# Minibinder variants against the RimM PRC barrel domain

The target was the PRC barrel domain of ribosome maturation factor RimM from Nostoc sp.

Target sequence: GEDEYHVVDLIGMEVFLQASGDLVGAVVDVIPAGNDLLEVSLHEPVTSDKKPKTVLIPFVKAIAPVVDLQTRRIEITPPPGL

Starting binder sequence: MSEEEIERALGEFIRKMTPLLVEMKRLVAENGSKEDVERVLEESASVLREYVKLFRNVEGELREAFDGAVEFFAFAAYTAYMKWLAQQ

Folding the sequences together gives this model.
Amino acid sequence: GEDEYHVVDLIGMEVFLQASGDLVGAVVDVIPAGNDLLEVSLHEPVTSDKKPKTVLIPFVKAIAPVVDLQTRRIEITPPPGL
Amino acid sequence: MSEEEIERALGEFIRKMTPLLVEMKRLVAENGSKEDVERVLEESASVLREYVKLFRNVEGELREAFDGAVEFFAFAAYTAYMKWLAQQ
């Protein structure tokens, strides 16, 4: 459908907080379970020696309203009522 | 897996996810460290990935129940993470 994306297109896309523009991380996998979940490797400062952790982000329009394949950018927002 | 085994696995999934969500909510309430928040989120992702793989061939009402549980825990964890981020 209109919002159907292939996993290979999503891998490597950068994920940003819509309101602040802050970088959250990059998509490393998509986990299929009803609605897909984006597995996002969290951004670490350049000076960090730590291995990045991952977080799962529900891939639904209410949470990820912007997916731009041309610029390879995903924007996420808090659930309504936050 | 038999229907009984699937039901048991669903119960185990919920039993594993619940304390992680409780801990995440506690970290939000106490403004816990980035290290602790990320550890809990990664452990949650690990459990989810394990059970999504286990349920790959499960269909019907039990699959729908699993998908609902995944949606609940994933949304709850995401909400908690966003709250924690807003505190920073």

All structures and binding effects described here were predicted by computation, not measured.

## The helix 3 hydrophobic patch and the helix 2 strand contact

Mutating Y to F at position 78, in binder helix 3, reduced predicted binding. The ring still lay against target I57, P58, I63 and I76, but lost its hydrogen bond to the T77 backbone and its contact with P79. Removing the hydroxyl probably cost a polar anchor in this setting. The starting design was retained.

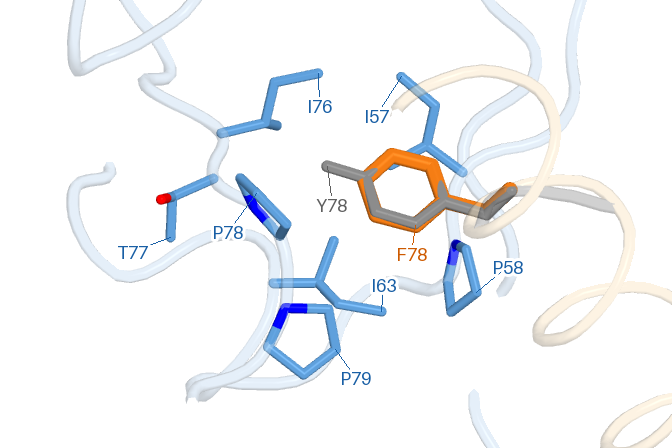
Y to F at position 78, with the old side chain in gray, the new one in orange and target residues, including I57, I76 and T77, in blue. These views use one predicted model apiece and draw its polar contacts as dashes; some don't hold up in repeat predictions, and the text doesn't count them.

Combining V to M at position 70 with Y to I at position 78, both in helix 3, left predicted binding about the same, and neither was kept. M70 reached target L37 as well as A33. I78 gained target V55 but gave up P58, I63, T77 and P79, so gains and losses may have offset each other.

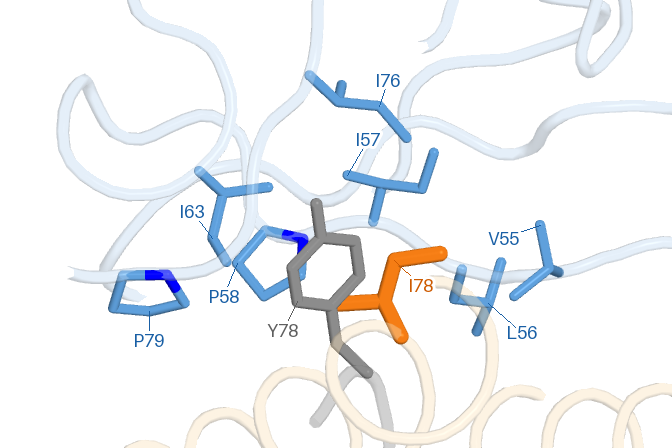
Y to I at position 78, among target V55, I57, P58 and I76.

With E to S at position 42, in helix 2, the modelled interface improved. The glutamate had formed a salt bridge with target K53. Serine stayed in contact with K53 and hydrogen-bonded to the backbone of target T54, including through its own main chain. A shorter side chain may let the helix settle against this strand. This became the best design so far.

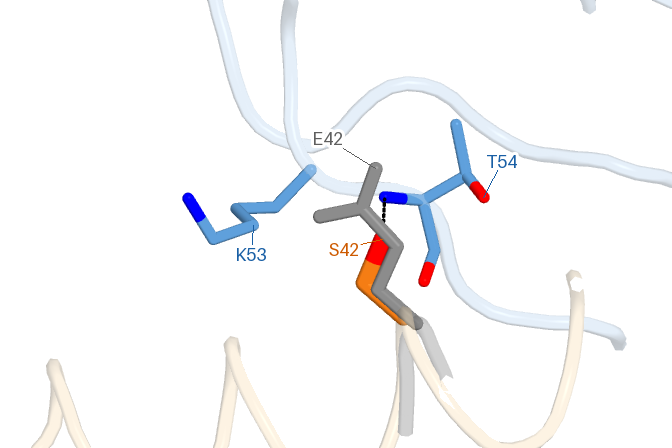
E to S at position 42, beside target K53 and T54.

## The middle of helix 2 and the aromatic face of helix 3

A to Y at position 45 in helix 2, together with K to W at position 83 in helix 3, greatly reduced predicted binding and was discarded. A45 had rested on target L56, and K83 on target L82. The mutant could not be placed reliably on the target. Crowding by either large ring is plausible, but no dependable contacts were available to show it.

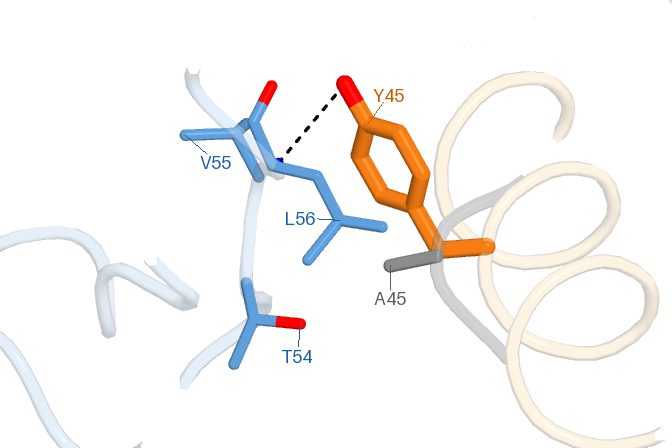
A to Y at position 45, with target T54, V55 and L56.

The next design carried E to D at position 38 and R to K at position 49 in helix 2, plus E to N at position 71 in helix 3. Predicted binding improved slightly, and all three were carried forward. D38 still touched target L42 and K53, though near the like-charged E44. K49 preserved the contact with target I31 and the salt bridge to E39 but lost the bridge to D29, while N71 only grazed the target loop from A33 to N35. These contacts did not clearly explain the gain.

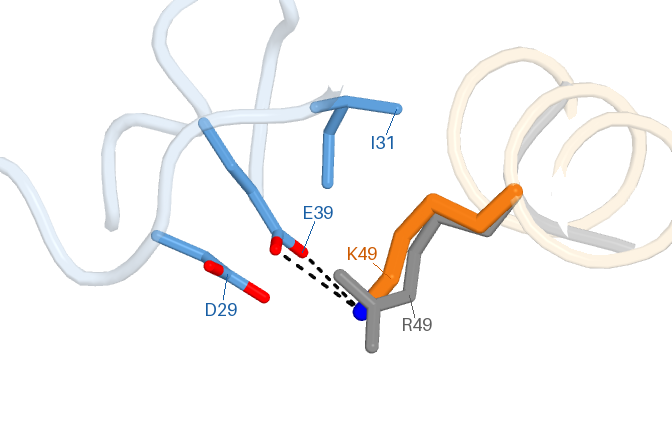
R to K at position 49, facing target D29, I31 and E39.

Predicted binding was essentially unchanged by L to I at position 48, in helix 2, paired with Y to F at position 78. I48 held target L56 but lost L37, and F78 lost its contacts with target T77 through P79, including the hydrogen bond. Binder N71 gained a hydrogen bond to the target A33 backbone, which may have compensated in part. The pair was not adopted.

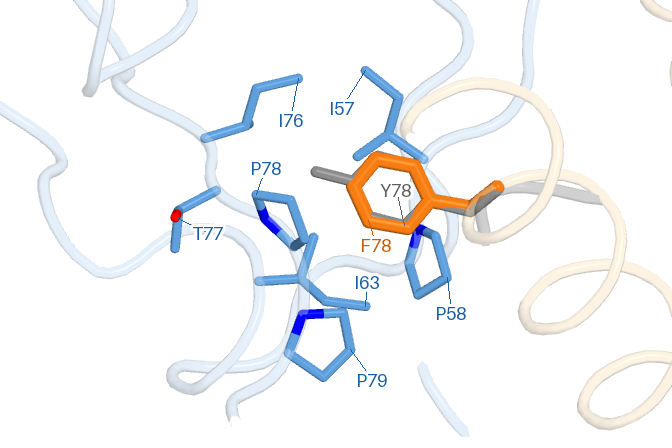
Y to F at position 78, near target I57, I63, T77 and P79.

The modelled interface deteriorated sharply with A to E at position 45 and, in helix 3, A to L at position 74 and F to G at position 75. The original residues had all met nonpolar target side chains: L56 for A45, L37 for A74, and P58, V60 and I63 for F75. No credible bound arrangement emerged, so a buried charge, crowding and lost packing could not be distinguished as causes. The design was dropped.

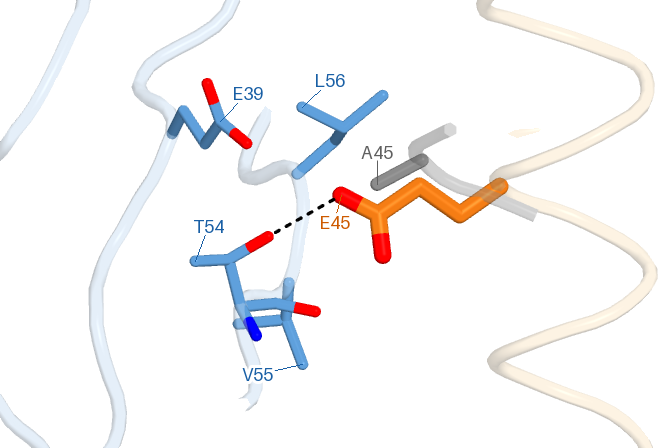
A to E at position 45, with target E39, T54, V55 and L56.

Y to T at position 78 with M to Y at position 82, a turn further along helix 3, strongly reduced predicted binding and was also dropped. Threonine only skimmed the hydrophobic patch around target I57, P58 and I63. Y82 kept target L17 and P78 and hydrogen-bonded to the I76 and T77 backbones, but lost P79 and L82. The new polar contacts apparently could not replace the lost nonpolar packing.

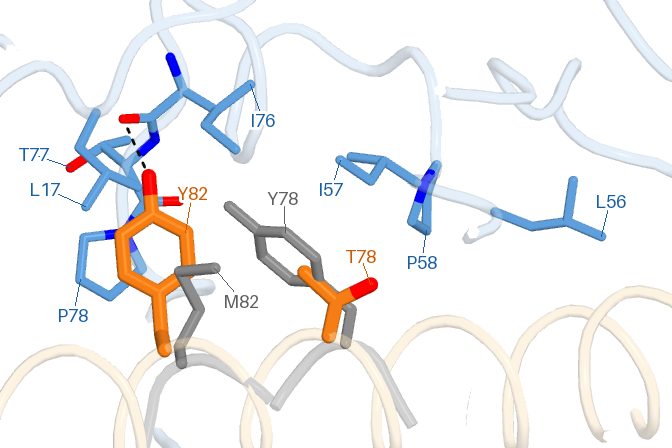
Y to T at position 78 and M to Y at position 82, with target L17, I57, I76 and T77.

On its own, K to Y at position 49 caused a large reduction in predicted binding. Lysine had laid its aliphatic stem against target I31 and paired its charge with E39, whereas the tyrosine variant had no reliable placement. The site probably favors a flexible, positive side chain, as both lysine and arginine provide. K49 was retained.

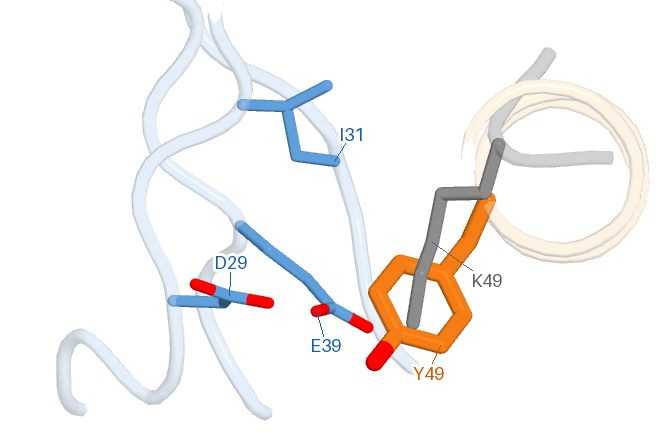
K to Y at position 49, with target D29, I31 and E39.

When Y to F at position 78 was combined with Y to W at position 81, also in helix 3, predicted binding improved. Y81 had touched only target V55, while the larger indole spanned V24, L42, V55 and I57. F78 stayed on target I57, P58 and I63 without the hydrogen bond to T77. Since F78 alone had been unfavorable earlier, the broader packing of W81 is the likelier cause, although it was not tested separately. This became the best design so far.

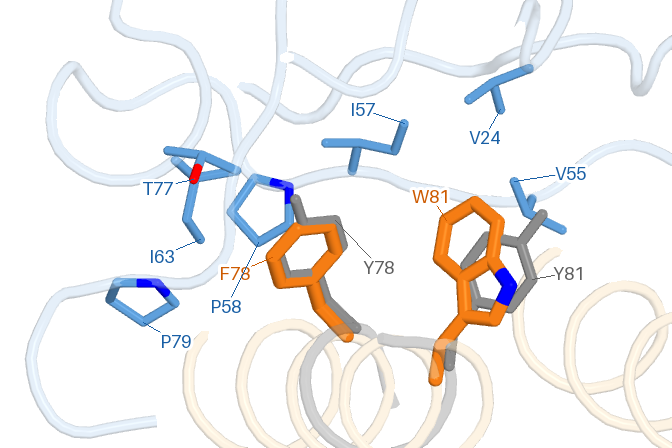
Y to F at position 78 and Y to W at position 81, with target V24, V55, I57 and P58.

## Polar and nonpolar contacts along the target strands

S to D at position 42 with N to D at position 71 made no appreciable difference to predicted binding, and neither was kept. D42 added hydrogen bonding to target T54. D71 held the target N35 backbone, as asparagine had, and also touched G34. The cost of stripping water from the carboxylates may have cancelled the added contacts.

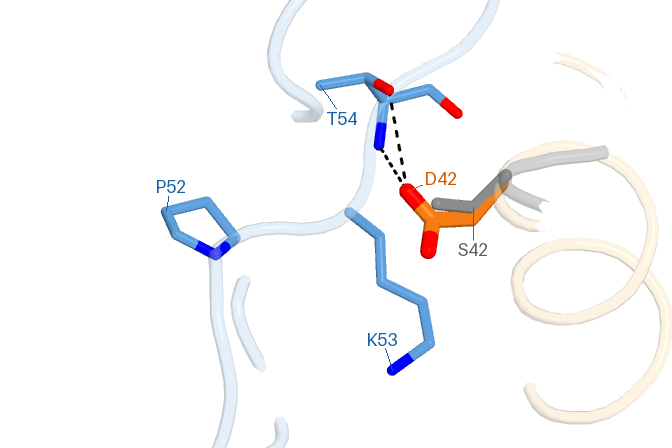
S to D at position 42, beside target P52, K53 and T54.

After A to V at position 45, predicted binding was about the same, so alanine stayed. Valine kept target V55 and L56 and reached E39. The site evidently had room for a small branched side chain but gained little from it.

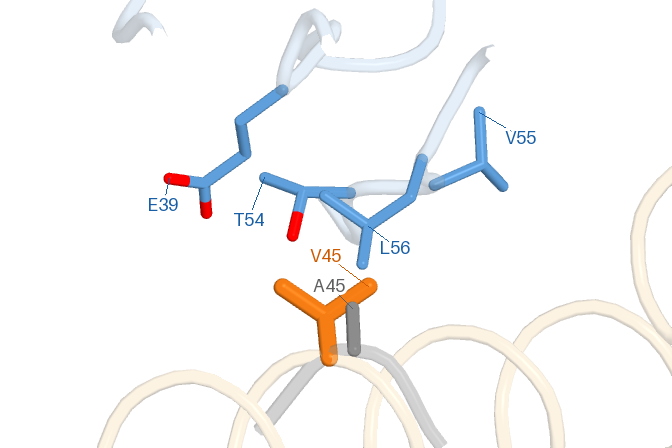
A to V at position 45, against target E39, V55 and L56.

F to G at position 75 left predicted binding largely unchanged and was not carried forward. The ring had covered target P58, V60 and I63, while glycine scarcely reached P58. That packing thus appeared dispensable, which points to E45, L74 or the combination as the problem in the earlier design containing G75.

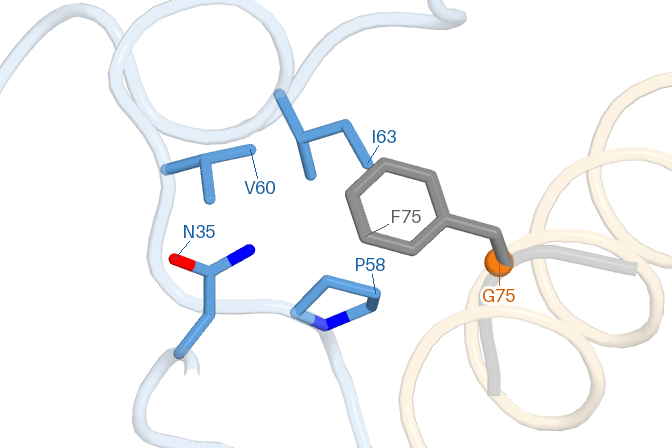
F to G at position 75, near target P58, V60 and I63.

The modelled interface improved slightly with L to I at position 48 alone, giving a new best design so far. Isoleucine kept target L56 and lost L37, while nearby binder V52 gained target P32. A small shift in the seating of helix 2 may be responsible, though the contacts gave no firm explanation.

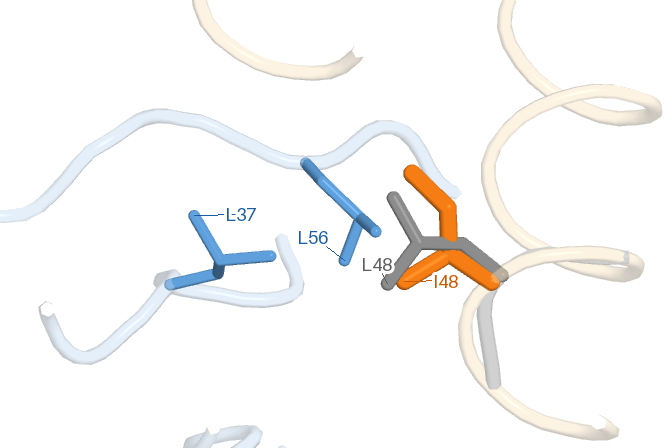
L to I at position 48, with target L37 and L56.

Changing F to L at position 78 reduced predicted binding, and phenylalanine was retained. Leucine still met target I57, P58 and I63 but fell short of I76 and P79, and binder W81 lost target L42. An aromatic ring probably fills this broad patch more completely.

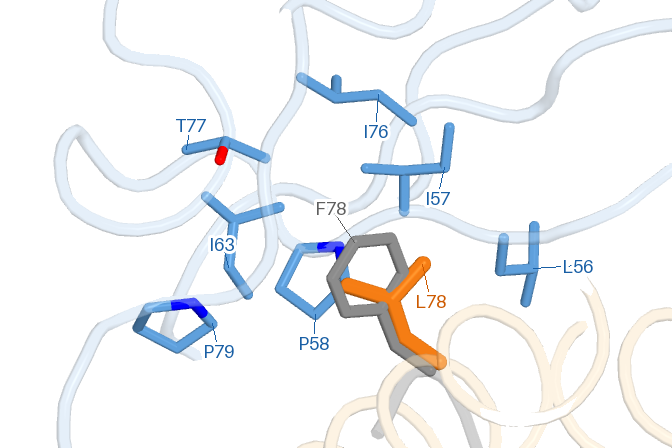
F to L at position 78, among target I57, P58, I63, I76 and P79.

## The target loops and the charged rim

R to E at position 63 and D to M at position 67, both in helix 3, together left predicted binding about level and were not kept. Their hydrogen bonds to the target backbone, at P32 and G34 respectively, disappeared. E63 made no lasting contact and M67 touched only target A33, suggesting that those bonds contributed little.

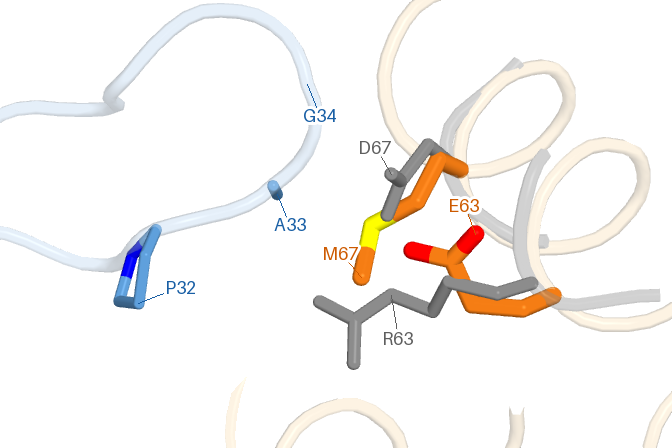
R to E at position 63 and D to M at position 67, by target P32, A33 and G34.

Predicted binding was likewise unchanged by D to Y at position 67, so aspartate remained. Tyrosine lay against target A33 and G34 without the hydrogen bond to G34. This loop contact seemed tolerant of changes in both size and charge.

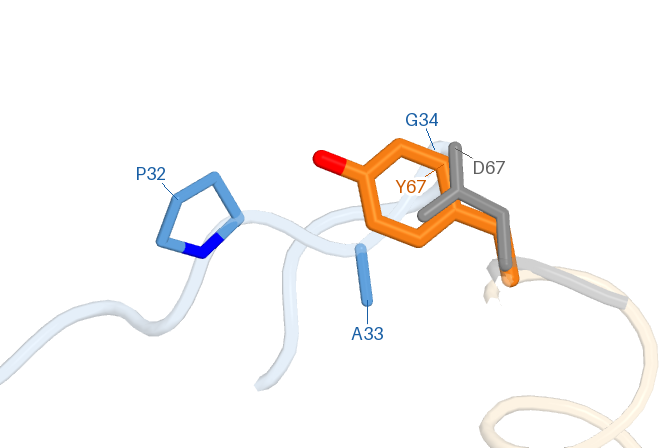
D to Y at position 67, by target P32, A33 and G34.

D to E at position 38 and I to L at position 48, both returns to starting residues, had no clear effect on predicted binding and were not adopted. Either acid touched target L42 and sat near the negative E44, while L48 regained target L37. The preferences between these similar side chains were probably marginal.

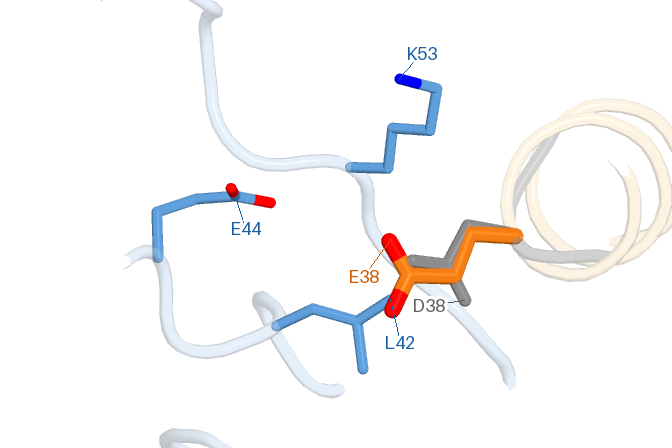
D to E at position 38, near target L42, E44 and K53.

A design with R to D at position 39 and S to A at position 42 in helix 2, plus T to V at position 79 in helix 3, left predicted binding about the same and was set aside. A42 lost the hydrogen bond to the target T54 backbone. Meanwhile, D39 formed a salt bridge with target K53, and V79 settled against target P79 and L82, where the earlier residues had made only glancing contact. These changes may have balanced out.

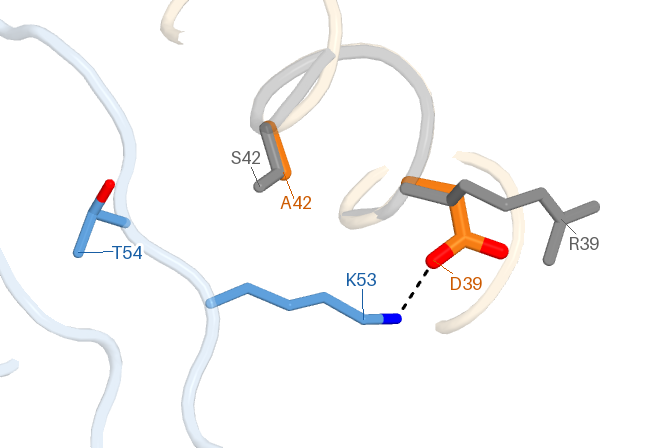
S to A at position 42 and R to D at position 39, beside target K53 and T54.

## The whole interface

The best design overall carried D38, S42, I48, K49, N71, F78 and W81 in place of the starting residues. Its predicted binding was greatly improved over the start, and its interface was modelled with confidence.

Final binder sequence: MSEEEIERALGEFIRKMTPLLVEMKRLVAENGSKEDVDRVLSESASVIKEYVKLFRNVEGELREAFDGAVNFFAFAAFTAWMKWLAQQ

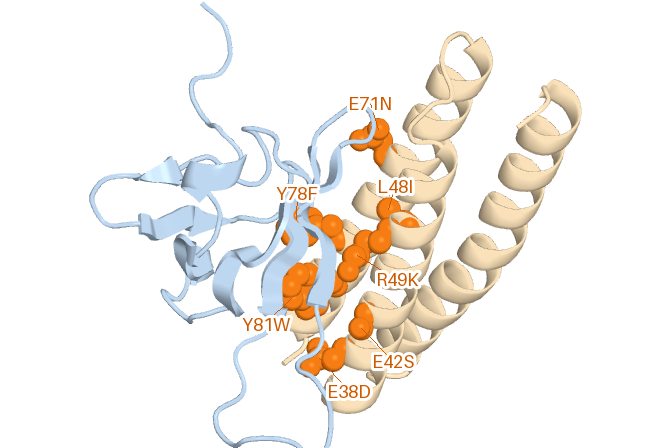
The final complex, with the target in pale blue, the binder in pale orange and the side chains that differ from the start as orange spheres.

Against this target, the predictions favor a binder with large aromatic residues on helix 3: a ring at position 78 over target I57, P58 and I63, and tryptophan at 81 across target V24, L42, V55 and I57. Tyrosine was preferred at 78 in the single comparison with phenylalanine, but phenylalanine served well alongside W81. On helix 2, they favor a flexible positive residue at 49 opposite target E39, a short one at 42 beside target T54, and alanine or valine at 45 against target V55 and L56. Isoleucine has a narrow edge at 48.

Binder positions 63, 67, 71 and 75 appeared tolerant, and extra hydrogen bonds did not reliably improve the modelled interface. The predictions argue against tyrosine at 49 and against shrinking 78 without compensation. Bulky or charged residues at 45 also look risky, although they were tried only alongside other mutations.